The binder covers a patch of thioredoxin domain-containing protein 17 where strands, a helix and a loop meet. The strands supply both hydrophobic and polar side chains, while the helix and the loop carry several acidic ones.

Target sequence: MAGRIPQLQVENCAELFEKIEEQKGKRIFVMFIGAIDETGDSWCPDCVRAEPNVEKAVENFQGDKNAAVFILAIVGDRPTWKDPNNEFRVHEKLRLKSIPTLMEWNTTKEPLGDEQCQKAELVESFFE

Starting binder, a 78-residue helical miniprotein: NKAVEKLLEALEKHEKMTVTRAMMIANLLVKLVKGLSKSDAEKVFDRLEKIPNKVKKDKDYYNVFAEALSDIKEIISQ

Backbone model:
Amino acid sequence: MAGRIPQLQVENCAELFEKIEEQKGKRIFVMFIGAIDETGDSWCPDCVRAEPNVEKAVENFQGDKNAAVFILAIVGDRPTWKDPNNEFRVHEKLRLKSIPTLMEWNTTKEPLGDEQCQKAELVESFFE
Amino acid sequence: NKAVEKLLEALEKHEKMTVTRAMMIANLLVKLVKGLSKSDAEKVFDRLEKIPNKVKKDKDYYNVFAEALSDIKEIISQ
Repeated sequence: MAGRIPQLQVENCAELFEKIEEQKGKRIFVMFIGAIDETGDSWCPDCVRAEPNVEKAVENFQGDKNAAVFILAIVGDRPTWKDPNNEFRVHEKLRLKSIPTLMEWNTTKEPLGDEQCQKAELVESFFE
Repeated sequence: NKAVEKLLEALEKHEKMTVTRAMMIANLLVKLVKGLSKSDAEKVFDRLEKIPNKVKKDKDYYNVFAEALSDIKEIISQ
């Protein structure tokens, strides 16, 4: 059944891997982005530009929406992200270099990096 | 709380806001509510609950707000 796939938010690696295990057997898409501030604004302009592309792809998922999940992983505010010891940077299963990063868990598919996530056609294709 | 007020104002406008952005704002609001008095948390709950009916017609937005309301209610009851 096509339509918007379910969406979750996590704020640390422990939460991310807990949700991944709970969603085992589904296609799992994860987008890593910066936090918003107390006014609701993002410090990450690349993340802001990528957001509508991902929204459209998640909304219009052509596979079975009940067999997929989208996880929004918040890596922190700007100082937290820029810290080389940020857990998303150092975690052996992640090793993130940039945000936004879009990946499909448990696949050999190359993640989309910050510039690629801002290209609507690449994001649309990623969810195919 | 100025942050709480600004986040509520953002959710009340909701126009042109993605579900992703609404979820991020709602989750941050819930975190900030944990630092409020029970009385102030109740005011946040009441305001969030009154967000317009057109948001309720969009299932995905409705779920974001329903989860936030549930979380705040749990905080109030502790």

At the start, binder helix 2 lies across target strand residues Q7, Q9, I33, L72 and I74, with its first turn beside target helix residues E51 and E55. Binder helix 1 meets the target loop at E38 and T39, and helix 5 reaches target R4.

Each mutant is made from the best design so far, the incumbent, and compared with it. Edits always refer to binder positions. All structures here are modeled, so every effect on binding is a prediction rather than a measurement.

## Mutant 1: R21N

The predicted verdict on R21N is that it is inconsequential. Binder R21, in helix 2, lies against target E51 and forms a salt bridge with it, whereas the shorter, neutral asparagine hardly reaches it. The charge pair apparently adds little, perhaps because water competes for both partners. The starting design remains the incumbent.

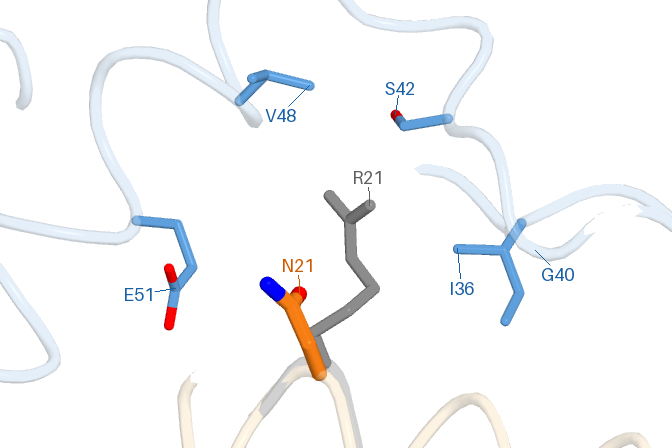
R21N, with the old side chain in gray, the new one in orange, and target I36, G40, S42, V48 and E51 in blue. Only one of the repeated predictions is pictured each time, with dashes for its possible hydrogen bonds; the description keeps to bonds found in a majority of the models.

## Mutant 2: N27S/K31Q

In the model, N27S/K31Q seems unfavorable to binding. Binder N27 both hydrogen-bonds to target Q9 and rests against it. Serine hydrogen-bonds to target Q9 and E11 but gives up the packing, while glutamine at binder position 31 loses the salt bridge to E11. Either loss could be responsible, and the extra hydrogen bonding does not appear to compensate.

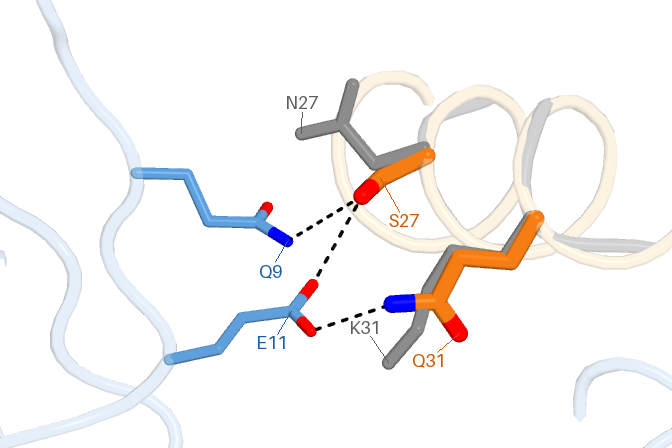
N27S/K31Q beside target Q9 and E11.

## Mutant 3: D60G

Relative to the incumbent, D60G is predicted to be beneficial for binding. Binder D60, in helix 5, packs against target R4 in a salt bridge, and glycine leaves almost no contact there. The contacts do not explain the gain, though a change in local backbone geometry is one possibility. D60G is carried forward.

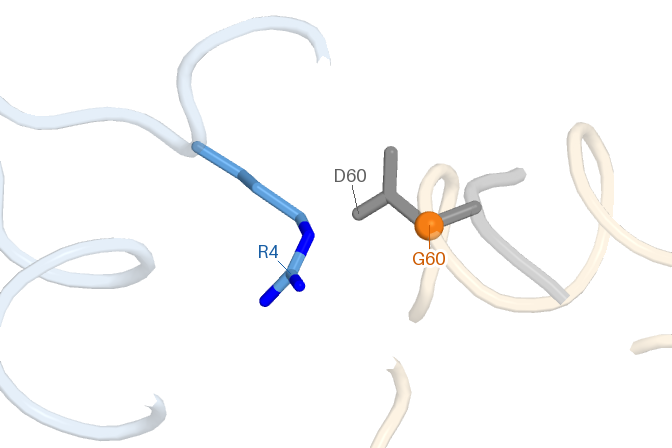
D60G beside target R4.

## Mutant 4: L32T

As a result of L32T, much predicted affinity is lost. Binder L32 only grazes target E38, and threonine makes no lasting contact. Elsewhere, binder L28 gains contact with target E38, and binder M24 loses target I74. Threonine is smaller, more polar and less suited to a helix than leucine, so the damage may come from disturbing how helix 2 is held.

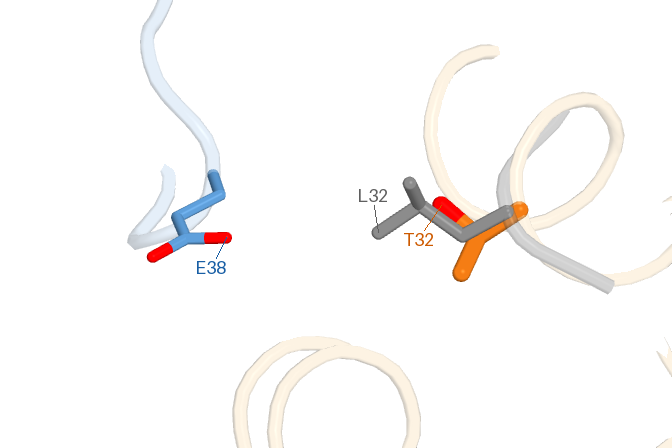
L32T near target E38.

## Mutant 5: M24L/N27Q

The model suggests that M24L/N27Q hinders recognition of the target. Leucine at binder position 24 touches target I33, I36 and I74, just as methionine does. Glutamine at binder position 27 stays against target Q9 but no longer hydrogen-bonds to it. That bond is the visible loss, although a poorer fit of the branched leucine could also contribute.

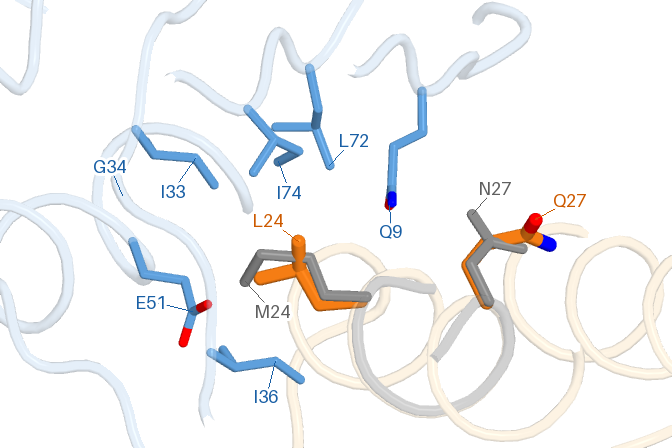
M24L/N27Q with target Q9, I33, G34, I36, E51, L72 and I74.

## Mutant 6: M23L

M23L makes predicted binding weaker. Binder M23, in helix 2, stretches along target strand residues Q7, L8 and Q9, while leucine reaches only Q7. Both side chains are hydrophobic, so the difference probably lies in shape: methionine is longer, unbranched and able to follow the strand.

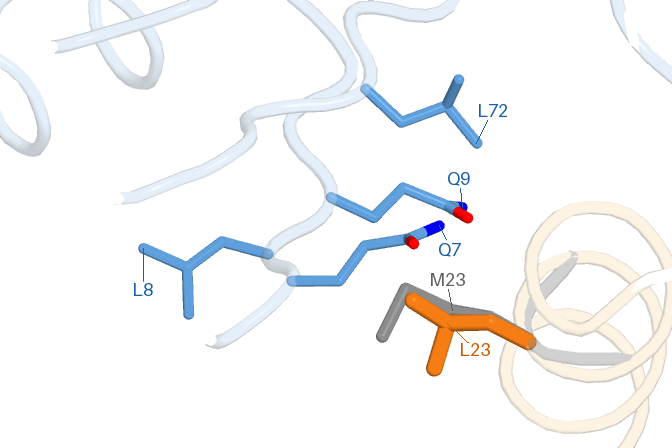
M23L with target Q7, L8, Q9 and L72.

## Mutant 7: L7V

For L7V, the computed verdict is strongly detrimental. Binder L7, in helix 1, rests on target E38 and T39, whereas valine merely brushes E38. Contacts also shift along helix 2: binder T20 gains a hydrogen bond to target E55 and binder L28 meets target E38, but binder M23 and M24 lose target L8 and I74, respectively. This spread suggests that leucine helps seat the binder as a whole.

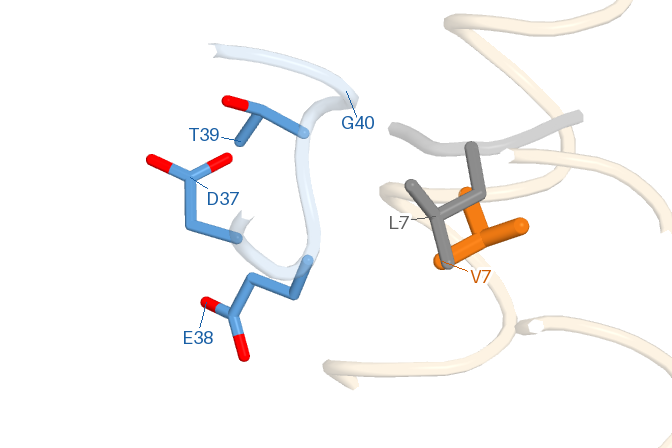
L7V beside target loop residues D37, E38, T39 and G40.

## Mutant 8: M23R

Placed in the incumbent, M23R appears unfavorable to modeled binding. Arginine keeps contact with target Q7 but loses L8 and Q9, as leucine does. Length alone therefore seems insufficient here, and the charged tip may prefer solvent to lying along the strand.

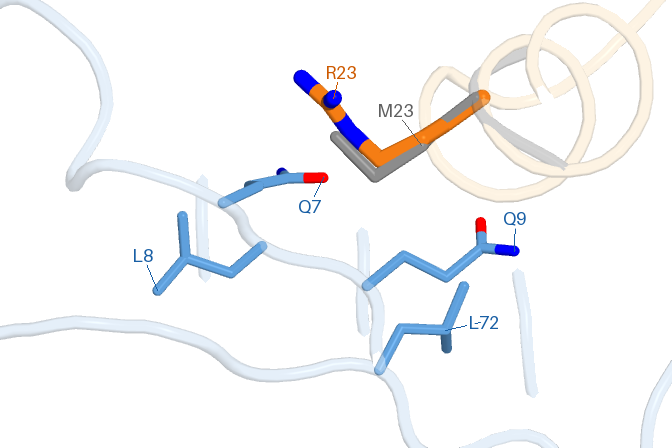
M23R with target Q7, L8, Q9 and L72.

## Mutant 9: L7M

L7M is expected to be detrimental to binding compared with the incumbent. Methionine preserves the packing against target E38 but lets go of T39. The penalty is smaller than with valine, consistent with a longer side chain filling some of the space of leucine without reproducing its shape.

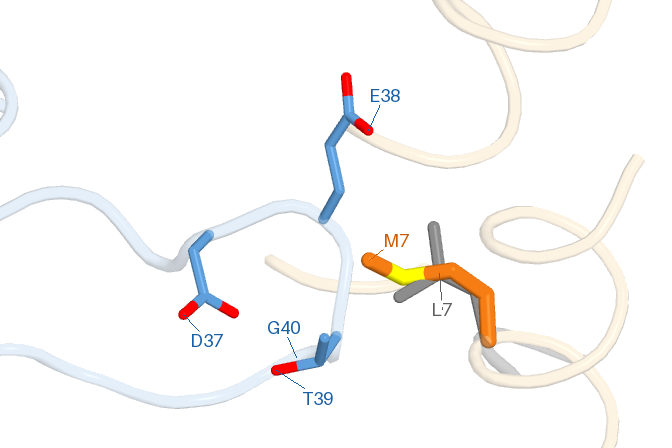
L7M beside target D37, E38, T39 and G40.

## Mutant 10: Y61E

With Y61E, predicted affinity is lost. Binder Y61, in helix 5, has only a glancing contact with target E55, and glutamate has no steady partner. Binder T18 also stops packing against target E51. Possible causes are the added negative charge near an acidic target helix and the removal of a ring that supports the binder's own structure.

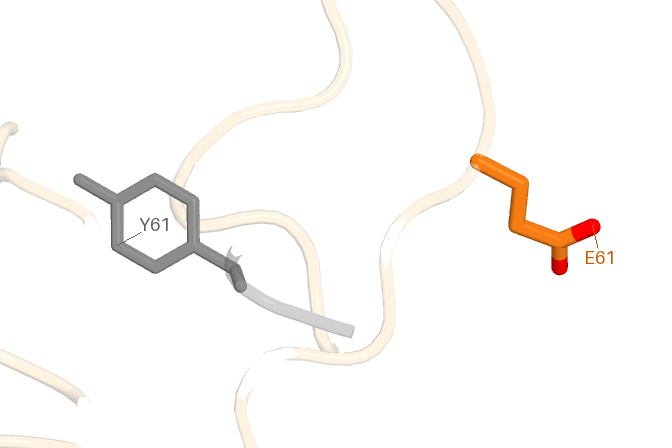
Y61E, with the old binder laid onto the new pose and no target residue close enough to draw.

## Mutant 11: M23F

Modeling suggests that M23F impairs recognition. Phenylalanine covers target Q7, L8 and Q9 as methionine does, and binder Y62 picks up target R4. However, binder T20 loses its hydrogen bond to target Q7, and binder M24 loses target I74. The rigid ring may span the strand only by displacing its neighbors, so methionine seems to offer the best combination of reach and flexibility among the residues tried.

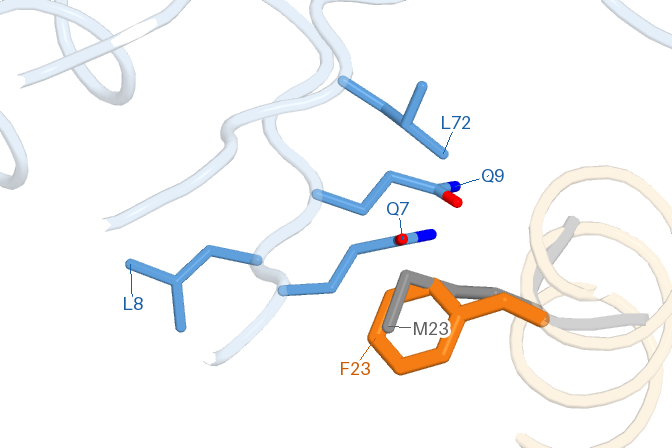
M23F with target Q7, L8, Q9 and L72.

## Mutant 12: A10L/T20I

A10L/T20I makes computed binding stronger. Binder T20 hydrogen-bonds to target Q7 and touches L72. Isoleucine gives up that bond but nestles among target E51, V54, E55, F70 and L72, with a backbone hydrogen bond to E55. A nonpolar side chain suits a site lined by valine, phenylalanine and leucine.

In helix 1, binder A10 has no stable target contact, and leucine just skims target T39 and G40. The contacts point toward T20I, but neither edit is tested alone, so the credit belongs to the pair. Both join D60G in the incumbent.

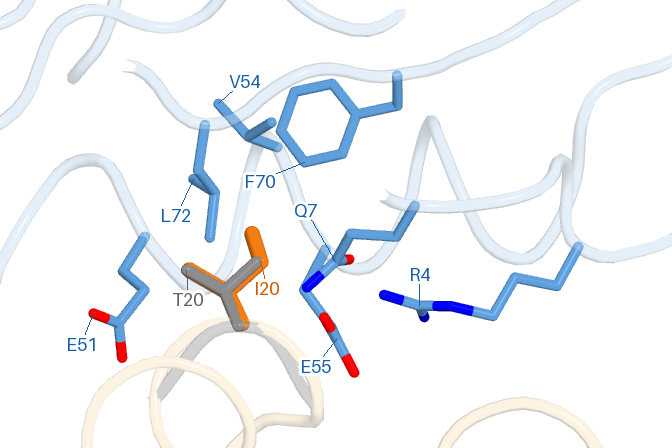
T20I with target R4, Q7, E51, V54, E55, F70 and L72.

## Mutant 13: L7F/I20M

The prediction for L7F/I20M is a strongly detrimental one. In this incumbent, binder L7 only lightly touches the target loop, and phenylalanine presses on target E38. Methionine at binder position 20 retains most of the partners of isoleucine, adding target M31 and a backbone hydrogen bond to target Q7. Meanwhile, binder M23 comes away from target L8 and Q9, and binder positions 19 and 20 both stop packing against target E55. Either replacement could be pushing helix 2 out of place.

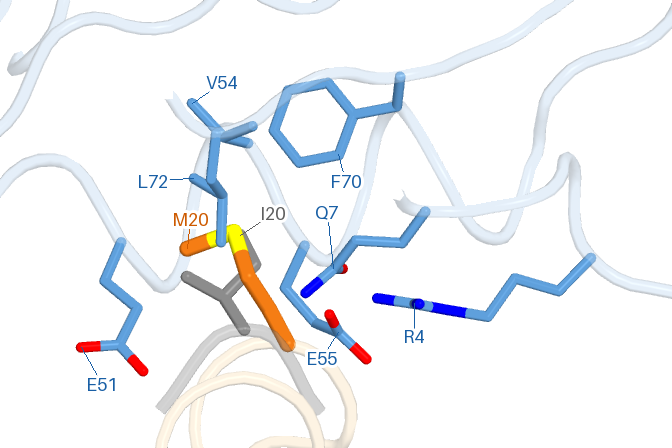
I20M with target R4, Q7, E51, V54, E55, F70 and L72.

## Mutant 14: K6R

K6R seems inconsequential for predicted binding. Binder K6 leans on target T39, and arginine does the same while adding a hydrogen bond to the T39 backbone. Binder V19 also gains a backbone hydrogen bond to target Q7. Such bonds may simply replace ones to water, giving little net benefit. The edit is not kept.

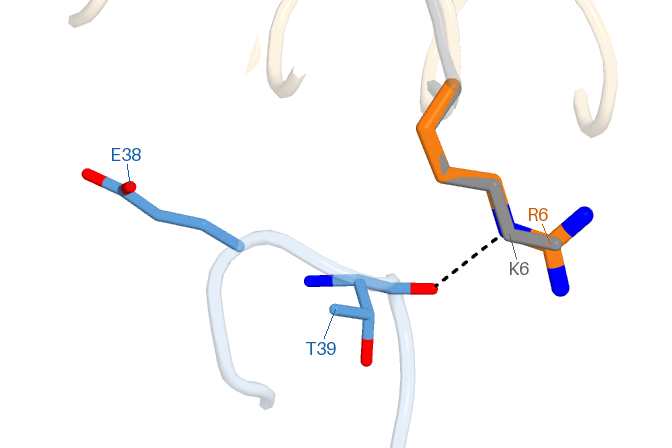
K6R beside target E38 and T39.

## Mutant 15: K31L

Against the incumbent, K31L is predicted to harm binding. The salt bridge from binder K31 to target E11 disappears, and leucine finds no lasting contact in its place. Binder V19 also trades packing against target E55 for a backbone hydrogen bond to target Q7. Together with N27S/K31Q, this suggests that a positive charge facing target E11 is useful.

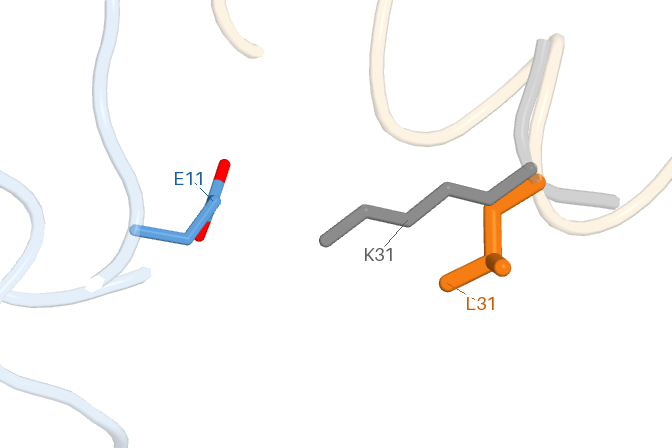
K31L beside target E11.

## Mutant 16: K13N/V44A

As a result of K13N/V44A, modeled affinity is neither gained nor lost. Binder positions 13, in helix 1, and 44, in helix 3, make no steady contact with the target before or after. Binder L32 gains contact with target E38, and binder K59 comes near the similarly charged target K65, with no evident net effect. The incumbent stands.

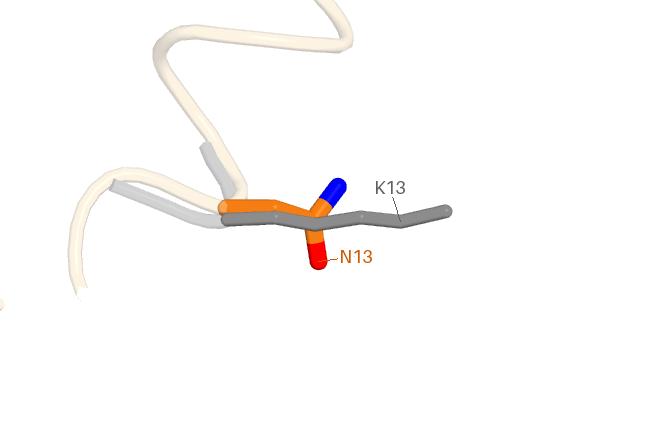
K13N, with no target residue close enough to draw.

## Mutant 17: V44A

The model suggests that V44A alone does not affect recognition. Neither side chain engages the target, and binder L32 again settles against target E38. Since the single and double mutants both resemble the incumbent, K13N probably matters little too. Neither edit is carried forward.

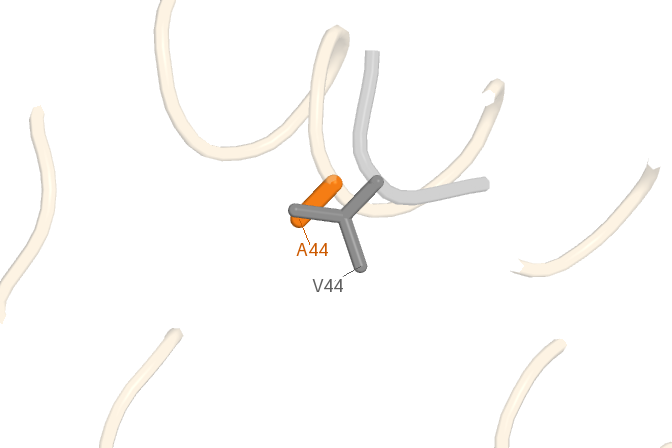
V44A, with no target residue near enough to be shown.

## Mutant 18: V19F/L28M

V19F/L28M weakens predicted binding. Phenylalanine at binder position 19 keeps target R4 and E55 and adds Q7, V58 and F70. Methionine at binder position 28 extends from target I36 to D37 and E38. Despite these and other gains, binder I20 loses both its packing and its backbone hydrogen bond with target E55, and binder A3 loses target E38. The added bulk may unsettle better contacts, though the two edits cannot be separated.

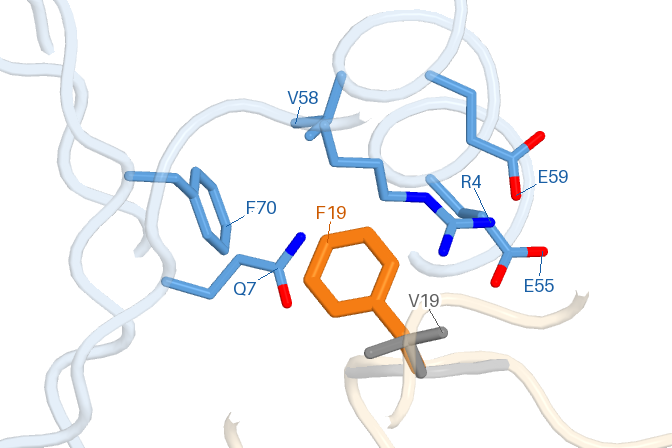
V19F with target R4, Q7, E55, V58, E59 and F70.

## What the predictions favor

The best design overall is A10L/T20I/D60G, which is predicted to bind better than the start and has a confidently modeled interface.

Final sequence: NKAVEKLLELLEKHEKMTVIRAMMIANLLVKLVKGLSKSDAEKVFDRLEKIPNKVKKDKGYYNVFAEALSDIKEIISQ

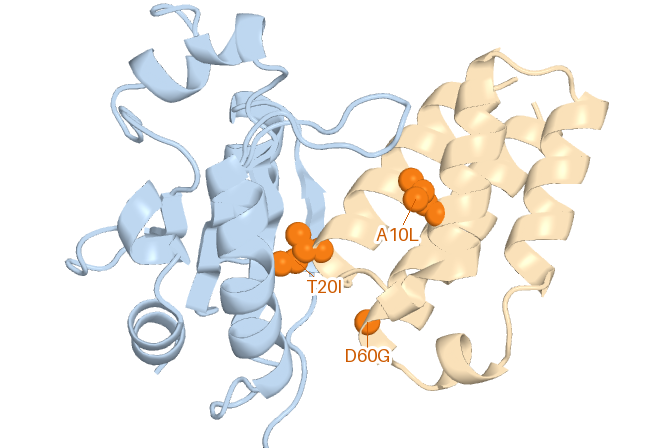
The whole final complex, with the target in pale blue, the binder in pale orange and the side chains that differ from the start as orange spheres.

Binder helix 2 carries most of the interface. The predictions favor isoleucine at position 20, against target V54, F70 and L72, in combination with leucine at binder position 10. They favor a flexible methionine at binder position 23 along target Q7 to Q9, over leucine, arginine or phenylalanine. Binder M24, I25 and L28 supply hydrophobic cover around target I36. At the polar edge, the favored design keeps binder N27 hydrogen-bonded to target Q9 and a positive binder K31 opposite target E11.

Around this center, the predictions favor leucine at binder positions 7 and 32, tyrosine at 61 and glycine over aspartate at 60, even where direct contact is slight. Binder positions 6, 13, 21 and 44 tolerate the replacements tried. The changes to avoid are short, branched side chains at binder positions 7 and 32, glutamate at 61, and added bulk that wins local contacts while loosening the hold of helix 2 on target E55 or the Q7 to Q9 strand.